The target is large ribosomal subunit protein eL20 from a Candidatus Bathyarchaeota archaeon.

Target sequence: MGEVKLYEVTGEIKKGKFKTPFTKLIKGMGPKDIVEKIYCEFGSRHKAKRSEVNIFKIEEASERV

Starting nanobody, numbered sequentially along its chain: EVQLVESGGGLVQPGGSLTLSCAASGSISSINIYAWYRQAPGKKRELVAGINRGGQTVYMDSVKGRFTISRDNAKNSVYLQMNSLRAEDTAVYYCAAFVKDYTSAGSRSDYWGQGTLVTVSS

Co-folded model of the target and the binder:
């Protein structure tokens, strides 16, 4: 059983020749969960297909001591 | 070094409102993300809300629509506006700051305040 963690995701939405960079603060159970949440949100809010969303980096904010 | 000082906690009736503040000082230019966490007696500490440099926010599901995190870069402060408070929101609330670049000079990746108590009681 995992715990919900805070992540910062950087990437871009590419539609044709146009690239729109994004930074998203999001919570989730791990990187796979985060990727699915990003695709779902951008599909519904930005009408972006998965092939149009490029994720560059997923960084967990809360580091252990 | 980063220091975080929370304020604004107190006793409030159900349905009421309260604003928590967190003042940051020290090496604050390295901070990427501020967050509020809370811990009720006998429970695990849990993320309440977070905000990054760009103003992107995240909220736990149970507080969405009731709580608003914001930051004021000029005052080096982060806020948590809490509306429609419920008994289950009773907890010690902690301000946290997460840095992006760690240094070998003994810097930590995260900093925490000492907490401020919020009590919601009828």
């Amino acid at each position: 059983m995992g715990e919900v963690k805070l992540y910062e995701v950087t990437g871009e939405i590419k539609k044709g020749k146009f690239k729109t960079p994004f930074t998203k603060l999001i919570k989730g159970m791990g990187p796979k969960d985060i990727v699915e949440k990003i695709y779902c949100e951008f599909g519904s809010r930005h009408k972006a297909k998965r092939s149009e969303v490029n994720i560059f980096k997923i960084e967990e904010a809360s580091e252990r001591v | 070094e980063v220091q975080l000082v929370e304020s604004g906690g107190g006793l409030v009736q159900p349905g009421g409102s309260l604003t928590l503040s967190c003042a940051a000082s020290g090496s604050i230019s390295s901070i990427n993300i501020y967050a509020w966490y809370r811990q009720a007696p006998g429970k695990k500490r849990e993320l309440v809300a977070g905000i990054n440099r760009g103003g992107q926010t995240v909220y736990m599901d149970s507080v969405k629509g009731r709580f608003t995190i914001s930051r004021d870069n000029a005052k080096n402060s982060v806020y948590l506006q809490m509306n429609s408070l419920r008994a289950e929101d009773t907890a010690v609330y902690y301000c946290a700051a997460f840095v992006k670049d760690y240094t070998s000079a003994g810097s930590r990746s995260d900093y925490w305040g000492q907490g401020t108590l919020v009590t919601v009681s009828s």

All the structures and outcomes we discuss are computed predictions rather than measurements, and real binding may differ.

## Mutant 1: Position 107

We begin with Ser107→Val in the binder's CDR3, which is predicted to be neutral. Serine has no lasting contact, whereas valine rests against the target's Val65. Binder Arg108 also reaches target Glu60 and Ala61, but binder Lys100 loses its salt bridge to target Glu8. Gains and losses may cancel, and the starting design remains our incumbent, the one to beat.

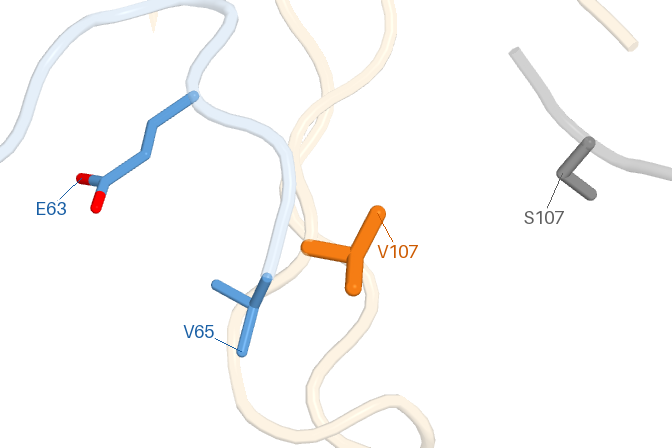
Ser107→Val near target Glu63 and Val65, overlaid on the new pose, with the old side chain gray, the new one orange and target residues blue. These views use one predicted model apiece and draw its polar contacts as dashes; only those that persist from model to model count as bonds in the text.

## Mutant 2: Position 109

Ser109→Thr, in the same loop, is predicted to be harmless but no help. Neither side chain holds on to the target, so the added methyl group seems to have nothing to do. We keep serine.

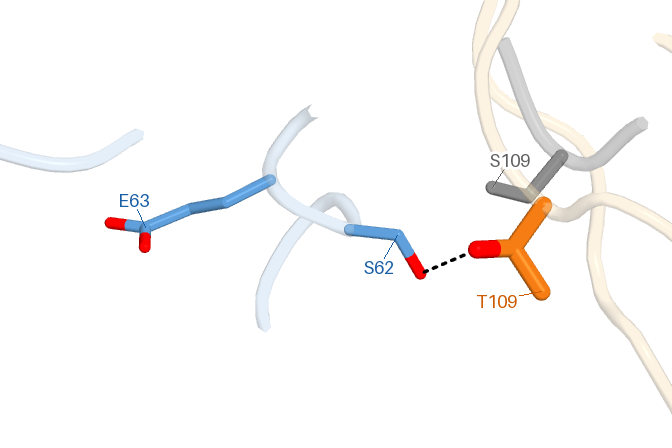
Ser109→Thr with target Ser62 and Glu63.

## Mutant 3: Position 56

In CDR2, Gln56→Ser is predicted to improve binding. Glutamine lies against target Thr23; serine instead meets Lys24 and hydrogen-bonds to the backbone of Leu25 on that strand. Binder Asn52 also gains a hydrogen bond to the backbone of target Thr23. The shorter side chain plausibly lets the loop settle against the strand's polar backbone. This mutant becomes the incumbent.

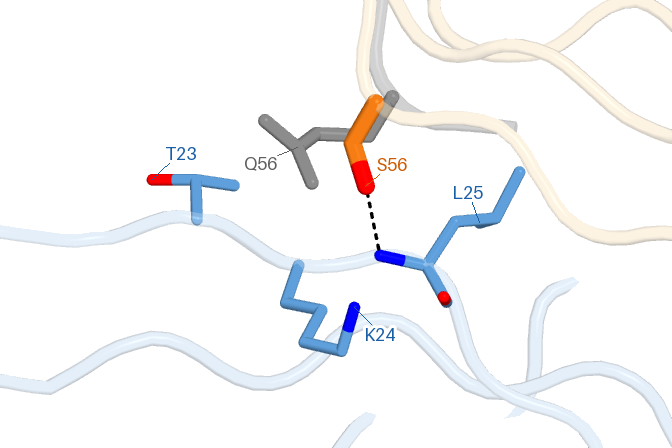
Gln56→Ser with target Thr23, Lys24 and Leu25.

## Mutant 4: Positions 58 and 98

Now take Val58→Phe in CDR2 together with Phe98→Pro in CDR3. The predicted effect is strongly negative. In the incumbent, Val58 nestles against target Leu25, Ile26 and Lys27, and Phe98 covers target Ala61 and Ser62. The mutant cannot be placed reliably on the target. Crowding at one site or loss of the ring at the other could be responsible, and we keep neither change.

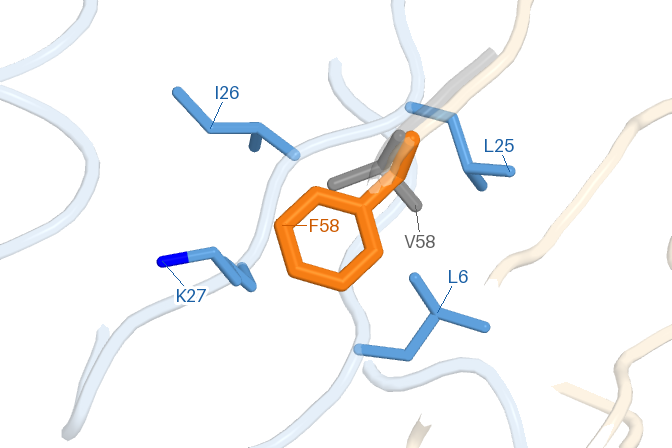
Val58→Phe, laid onto the earlier pose, with target Leu6, Leu25, Ile26 and Lys27.

## Mutant 5: Position 102

For Tyr102→Arg in CDR3, the predicted effect is neutral. Tyrosine only grazes target Lys57 and Glu59. Arginine could in principle pair with that glutamate, but it forms no persistent contact. The incumbent stays.

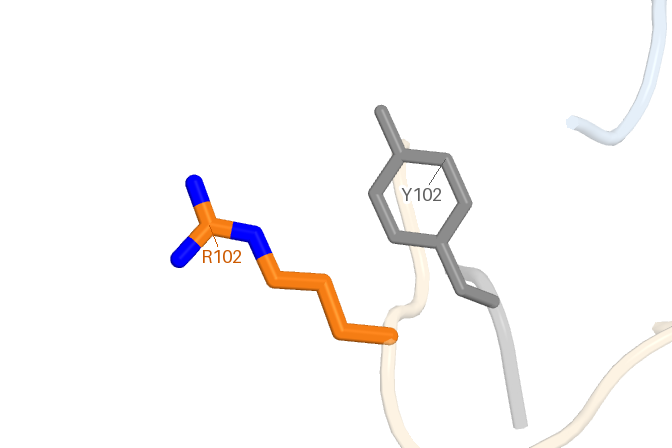
Tyr102→Arg, overlaid on the new pose, with no target residue close enough to draw.

## Mutant 6: Position 56

Back in CDR2, Ser56→Thr is predicted to be highly deleterious. Serine touches target Lys24 and bonds to the backbone of target Leu25; with threonine, no convincing complex emerges. Size alone is an unlikely explanation, since the larger glutamine is accommodated. Threonine branches right beside the backbone, which may crowd the strand or misdirect its hydroxyl. We retain serine.

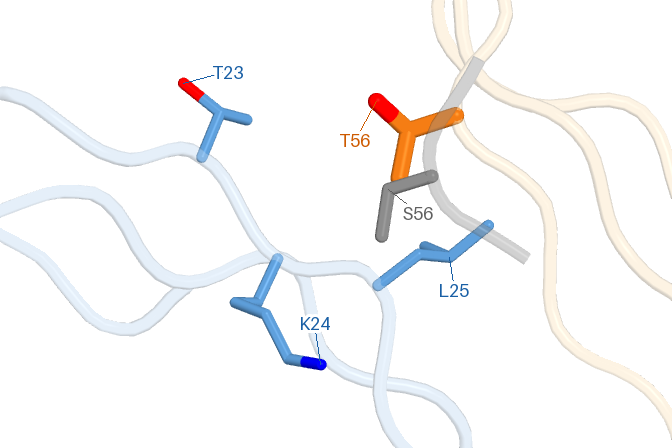
Ser56→Thr with target Thr23, Lys24 and Leu25.

## Mutant 7: Positions 58 and 109

Val58→Ile in CDR2 comes with Ser109→Asp in CDR3, and the pair is predicted to impair binding severely. Valine's fit against target Leu25, Ile26 and Lys27 gives way to an uncertain placement of the whole binder. Isoleucine may be too bulky. Alternatively, although Ser109 has no stable contact, aspartate there may be repelled by the target's nearby glutamates. Both changes are dropped.

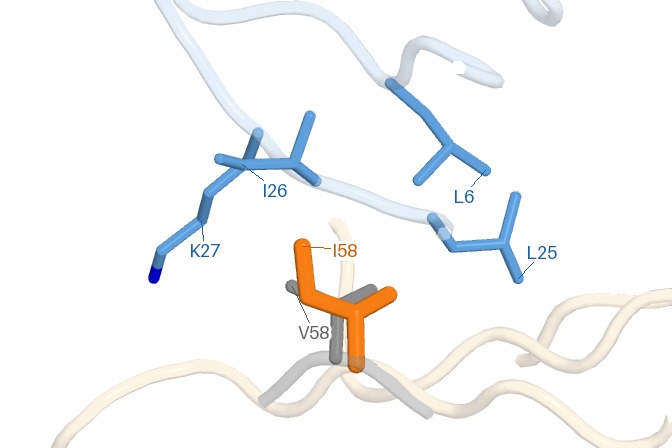
Val58→Ile with target Leu6, Leu25, Ile26 and Lys27.

## Mutant 8: Position 58

Val58→Pro, on its own, is predicted to be very harmful. The binder no longer has a dependable position on the target. Proline is close to valine in size, but it constrains the backbone and lacks an amide hydrogen, so it may distort the segment facing target Leu25 through Lys27. Valine stays.

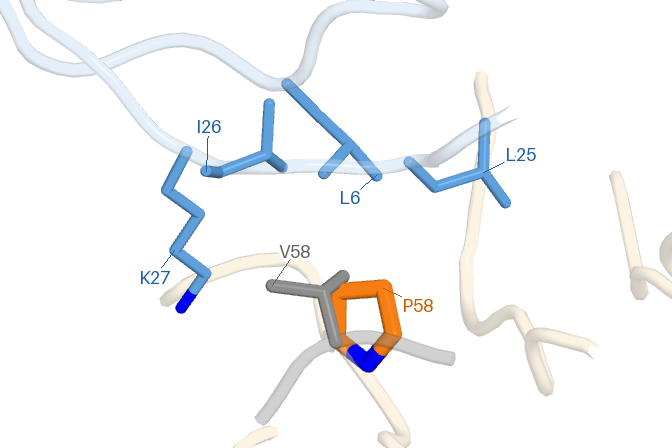
Val58→Pro with target Leu6, Leu25, Ile26 and Lys27.

## Mutant 9: Position 102

With Tyr102→Asn in CDR3, predicted binding is essentially unchanged. The faint contact with target Lys57 and Glu59 disappears, while binder Arg108 and Asp110 pick up target Ser62 and Arg64, respectively. As with arginine, losing the ring matters little, which suggests a peripheral position. We keep the incumbent.

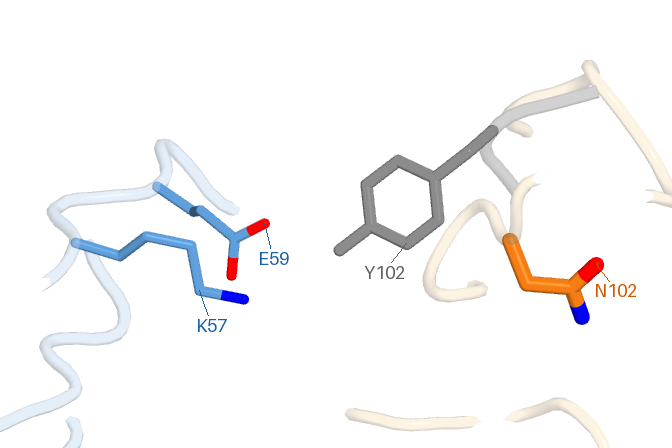
Tyr102→Asn with target Lys57 and Glu59.

## Mutant 10: Position 52

Next is Asn52→His in CDR2, whose predicted effect is strongly negative. Asparagine hydrogen-bonds to the target's Glu8 and Thr23 backbone while leaning on its Leu25. Histidine can also form hydrogen bonds, but its bulkier ring probably cannot reproduce this geometry, and the mutant finds no credible docking arrangement. We discard it.

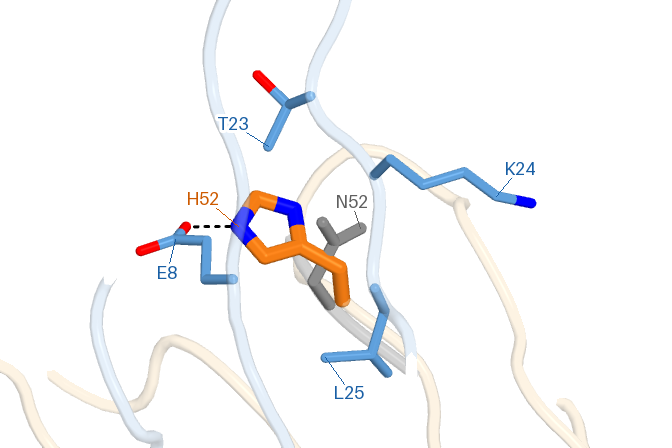
Asn52→His with target Glu8, Thr23, Lys24 and Leu25.

## Mutant 11: Positions 100 and 109

Two CDR3 changes, Lys100→Arg and Ser109→Tyr, are together predicted to be neutral. Arginine preserves lysine's salt bridge to target Glu59 and here avoids the like charge of target Lys57. Tyrosine merely brushes target Ser62, and binder Ile33 loses touch with target Ala61. Little seems gained overall, and neither change is kept.

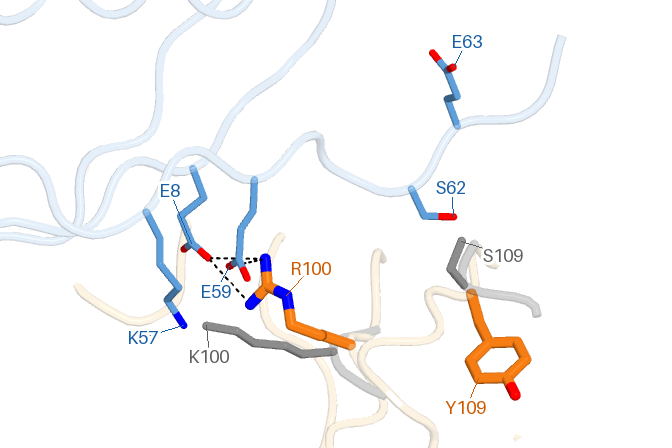
Lys100→Arg and Ser109→Tyr with target Glu8, Lys57, Glu59, Ser62 and Glu63.

## Mutant 12: Position 108

Arg108→Phe in CDR3 is predicted to be beneficial. Arginine has no settled partner, but phenylalanine lies across target Glu59, Glu60 and Ala61, and its backbone hydrogen-bonds to target Arg64. Notice that even an acidic stretch offers carbon surface for a ring.

Elsewhere, binder Arg45 forms a salt bridge with target Glu63, and binder Ser107 and Asp110 engage target Arg64 and Glu63, respectively. In CDR1, Asn32 lets go of target Glu8, and Ile33 of target Ala61. The ring may anchor CDR3 along the target's tail well enough to outweigh those losses. This is our new incumbent.

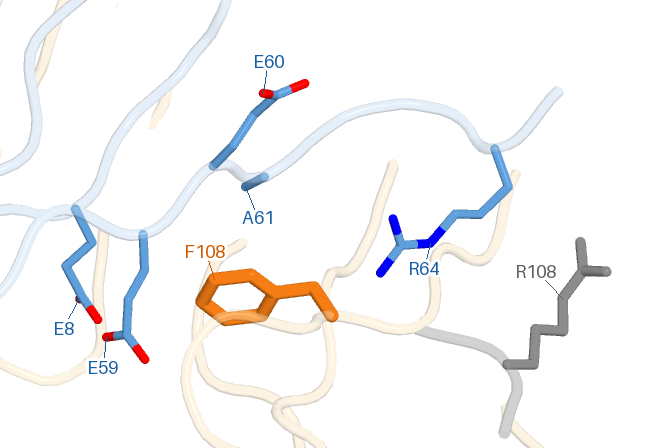
Arg108→Phe, overlaid on the new pose, with target Glu8, Glu59, Glu60, Ala61 and Arg64.

## Mutant 13: Position 33

In CDR1, Ile33→Trp is predicted to impair binding greatly. Isoleucine fits against target Glu8 and Leu25, whereas tryptophan leaves the complex poorly defined. There is probably too little room for an indole ring, and we keep isoleucine.

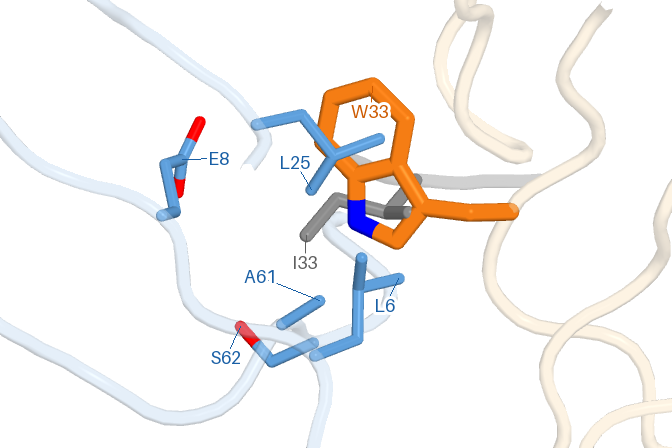
Ile33→Trp with target Leu6, Glu8, Leu25, Ala61 and Ser62.

## Mutant 14: Position 98

For Phe98→Met in CDR3, the predicted effect is sharply negative. Methionine still touches target Ala61 but trades the target's Ser62 for Leu6, and binder Ser107 loses its hydrogen bond to target Arg64. These modest shifts do not explain so large a drop, though the rigid ring may help shape the loop. Phenylalanine stays.

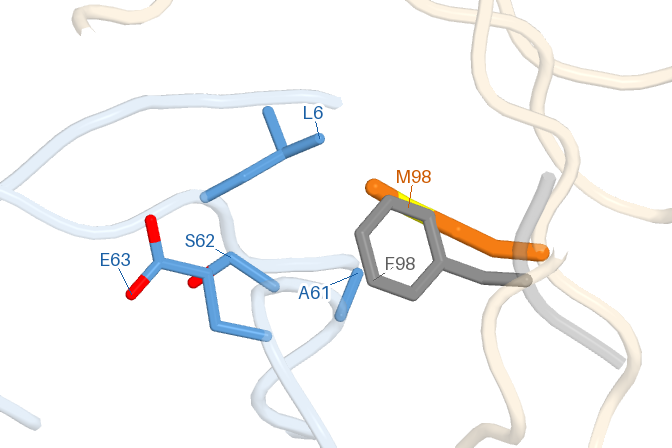
Phe98→Met with target Leu6, Ala61, Ser62 and Glu63.

## Mutant 15: Positions 100 and 110

Lys100→Arg now comes with Asp110→Pro, also in CDR3, and the combination is predicted to be helpful. Aspartate touches target Glu63 and hydrogen-bonds to the backbone of target Arg64; proline gives up that bond but lies along the target's tail from Ser62 through Val65. Arginine keeps the salt bridge to target Glu59, loses the one to Glu8, and remains near the target's positive Lys57.

Binder Tyr37 now reaches target Glu63, while binder Phe108 adds target Glu8 and exchanges its packing against target Glu60 for a hydrogen bond between their backbones. Binder Phe98 and Ser107 release target Ser62 and Arg64, respectively. Proline may stiffen the loop while removing a negative charge beside a glutamate, but neither change is tested alone. Both enter the incumbent.

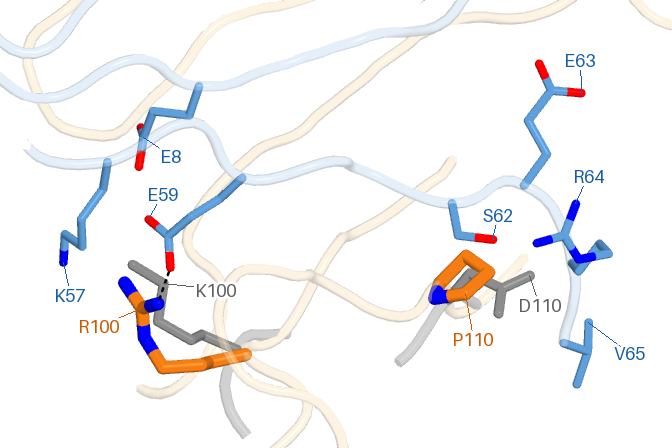
Asp110→Pro and Lys100→Arg with target Glu8, Lys57, Glu59 and Ser62 through Val65.

## Mutant 16: Positions 35 and 100

Ala35→Ile in CDR1 and Arg100→Glu in CDR3 are jointly predicted to be highly deleterious. The binder adopts a different pose. Alanine only skims target Leu6, while isoleucine meets target Leu25; glutamate loses arginine's salt bridge to target Glu59 and finds no replacement. Charge repulsion is a plausible cause, but added bulk at binder position 35 could contribute. The incumbent stands.

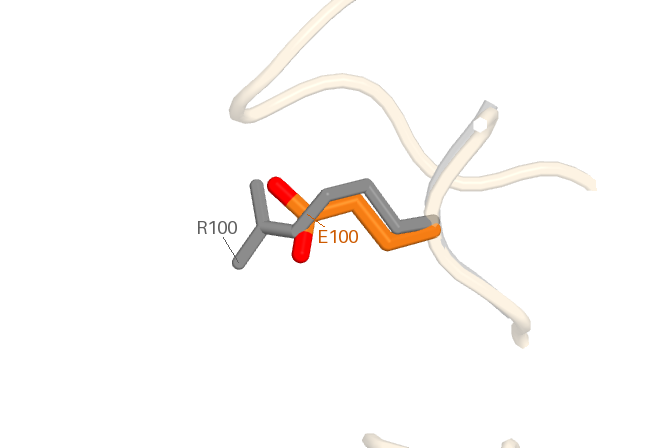
Arg100→Glu, overlaid on the new pose, with no target residue close enough to draw.

## Mutant 17: Position 58

Val58→Trp in CDR2 is predicted to be harmful. Where valine sits against target Leu25, Ile26 and Lys27, tryptophan contacts target Leu6, Ala61 and Ser62 in a different pose, hydrogen-bonding to the Ala61 backbone. The large ring presumably cannot fit valine's site, and its new contacts do not appear to compensate. We keep valine.

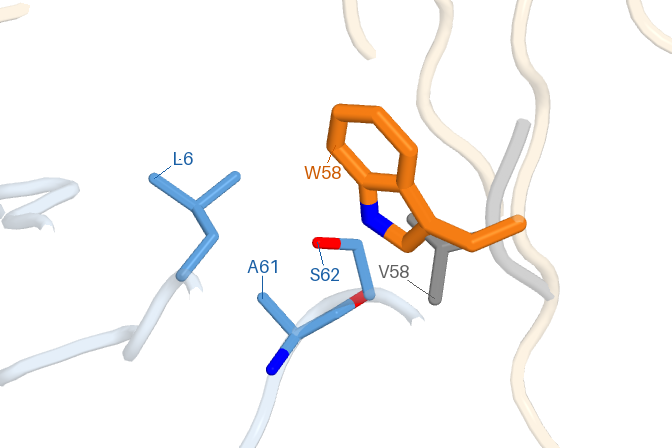
Val58→Trp, overlaid on the new pose, with target Leu6, Ala61 and Ser62.

## What the predictions favor

The best design is mutant 15, carrying Gln56→Ser, Lys100→Arg, Arg108→Phe and Asp110→Pro. Relative to the start, the predicted effect is strongly positive, although confidence in the modelled interface is moderate.

Final sequence: EVQLVESGGGLVQPGGSLTLSCAASGSISSINIYAWYRQAPGKKRELVAGINRGGSTVYMDSVKGRFTISRDNAKNSVYLQMNSLRAEDTAVYYCAAFVRDYTSAGSFSPYWGQGTLVTVSS

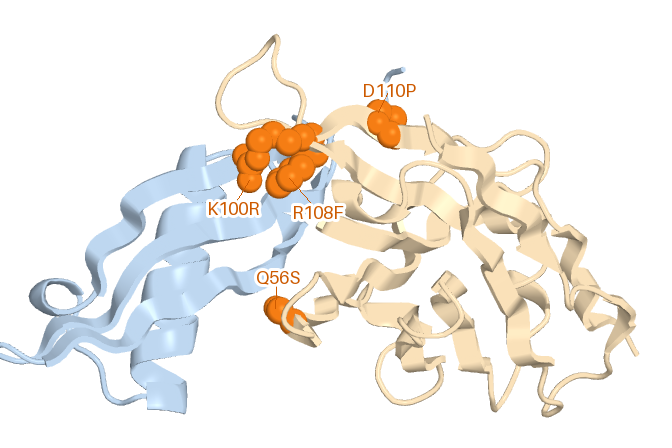
The whole final complex, with the target pale blue, the binder pale orange and side chains that differ from the start as orange spheres.

So what does this target want? Along its strand from Thr23 to Lys27, the predictions favor compact binder side chains: Asn52 and Ser56 for hydrogen bonds to the target's backbone, and Ile33 and Val58 for close packing. The binder's framework adds Leu47 against target Leu6 and a salt bridge from Asp61 to target Lys27.

Along the target's Glu59 to Val65, they favor a positive charge at binder position 100, aromatic rings at 98 and 108, and proline at 110, at least alongside Arg100. Framework Tyr37 and Trp112 support these by contacting target Glu63. The changes tried at binder positions 102, 107 and 109 offer no predicted gain.

The predictions argue against large rings at binder positions 33, 52 and 58, threonine at 56, proline at 58 and loss of the ring at 98. On the evidence of paired changes only, they also counsel caution with isoleucine at 35 or 58 and a negative charge at 100 or 109.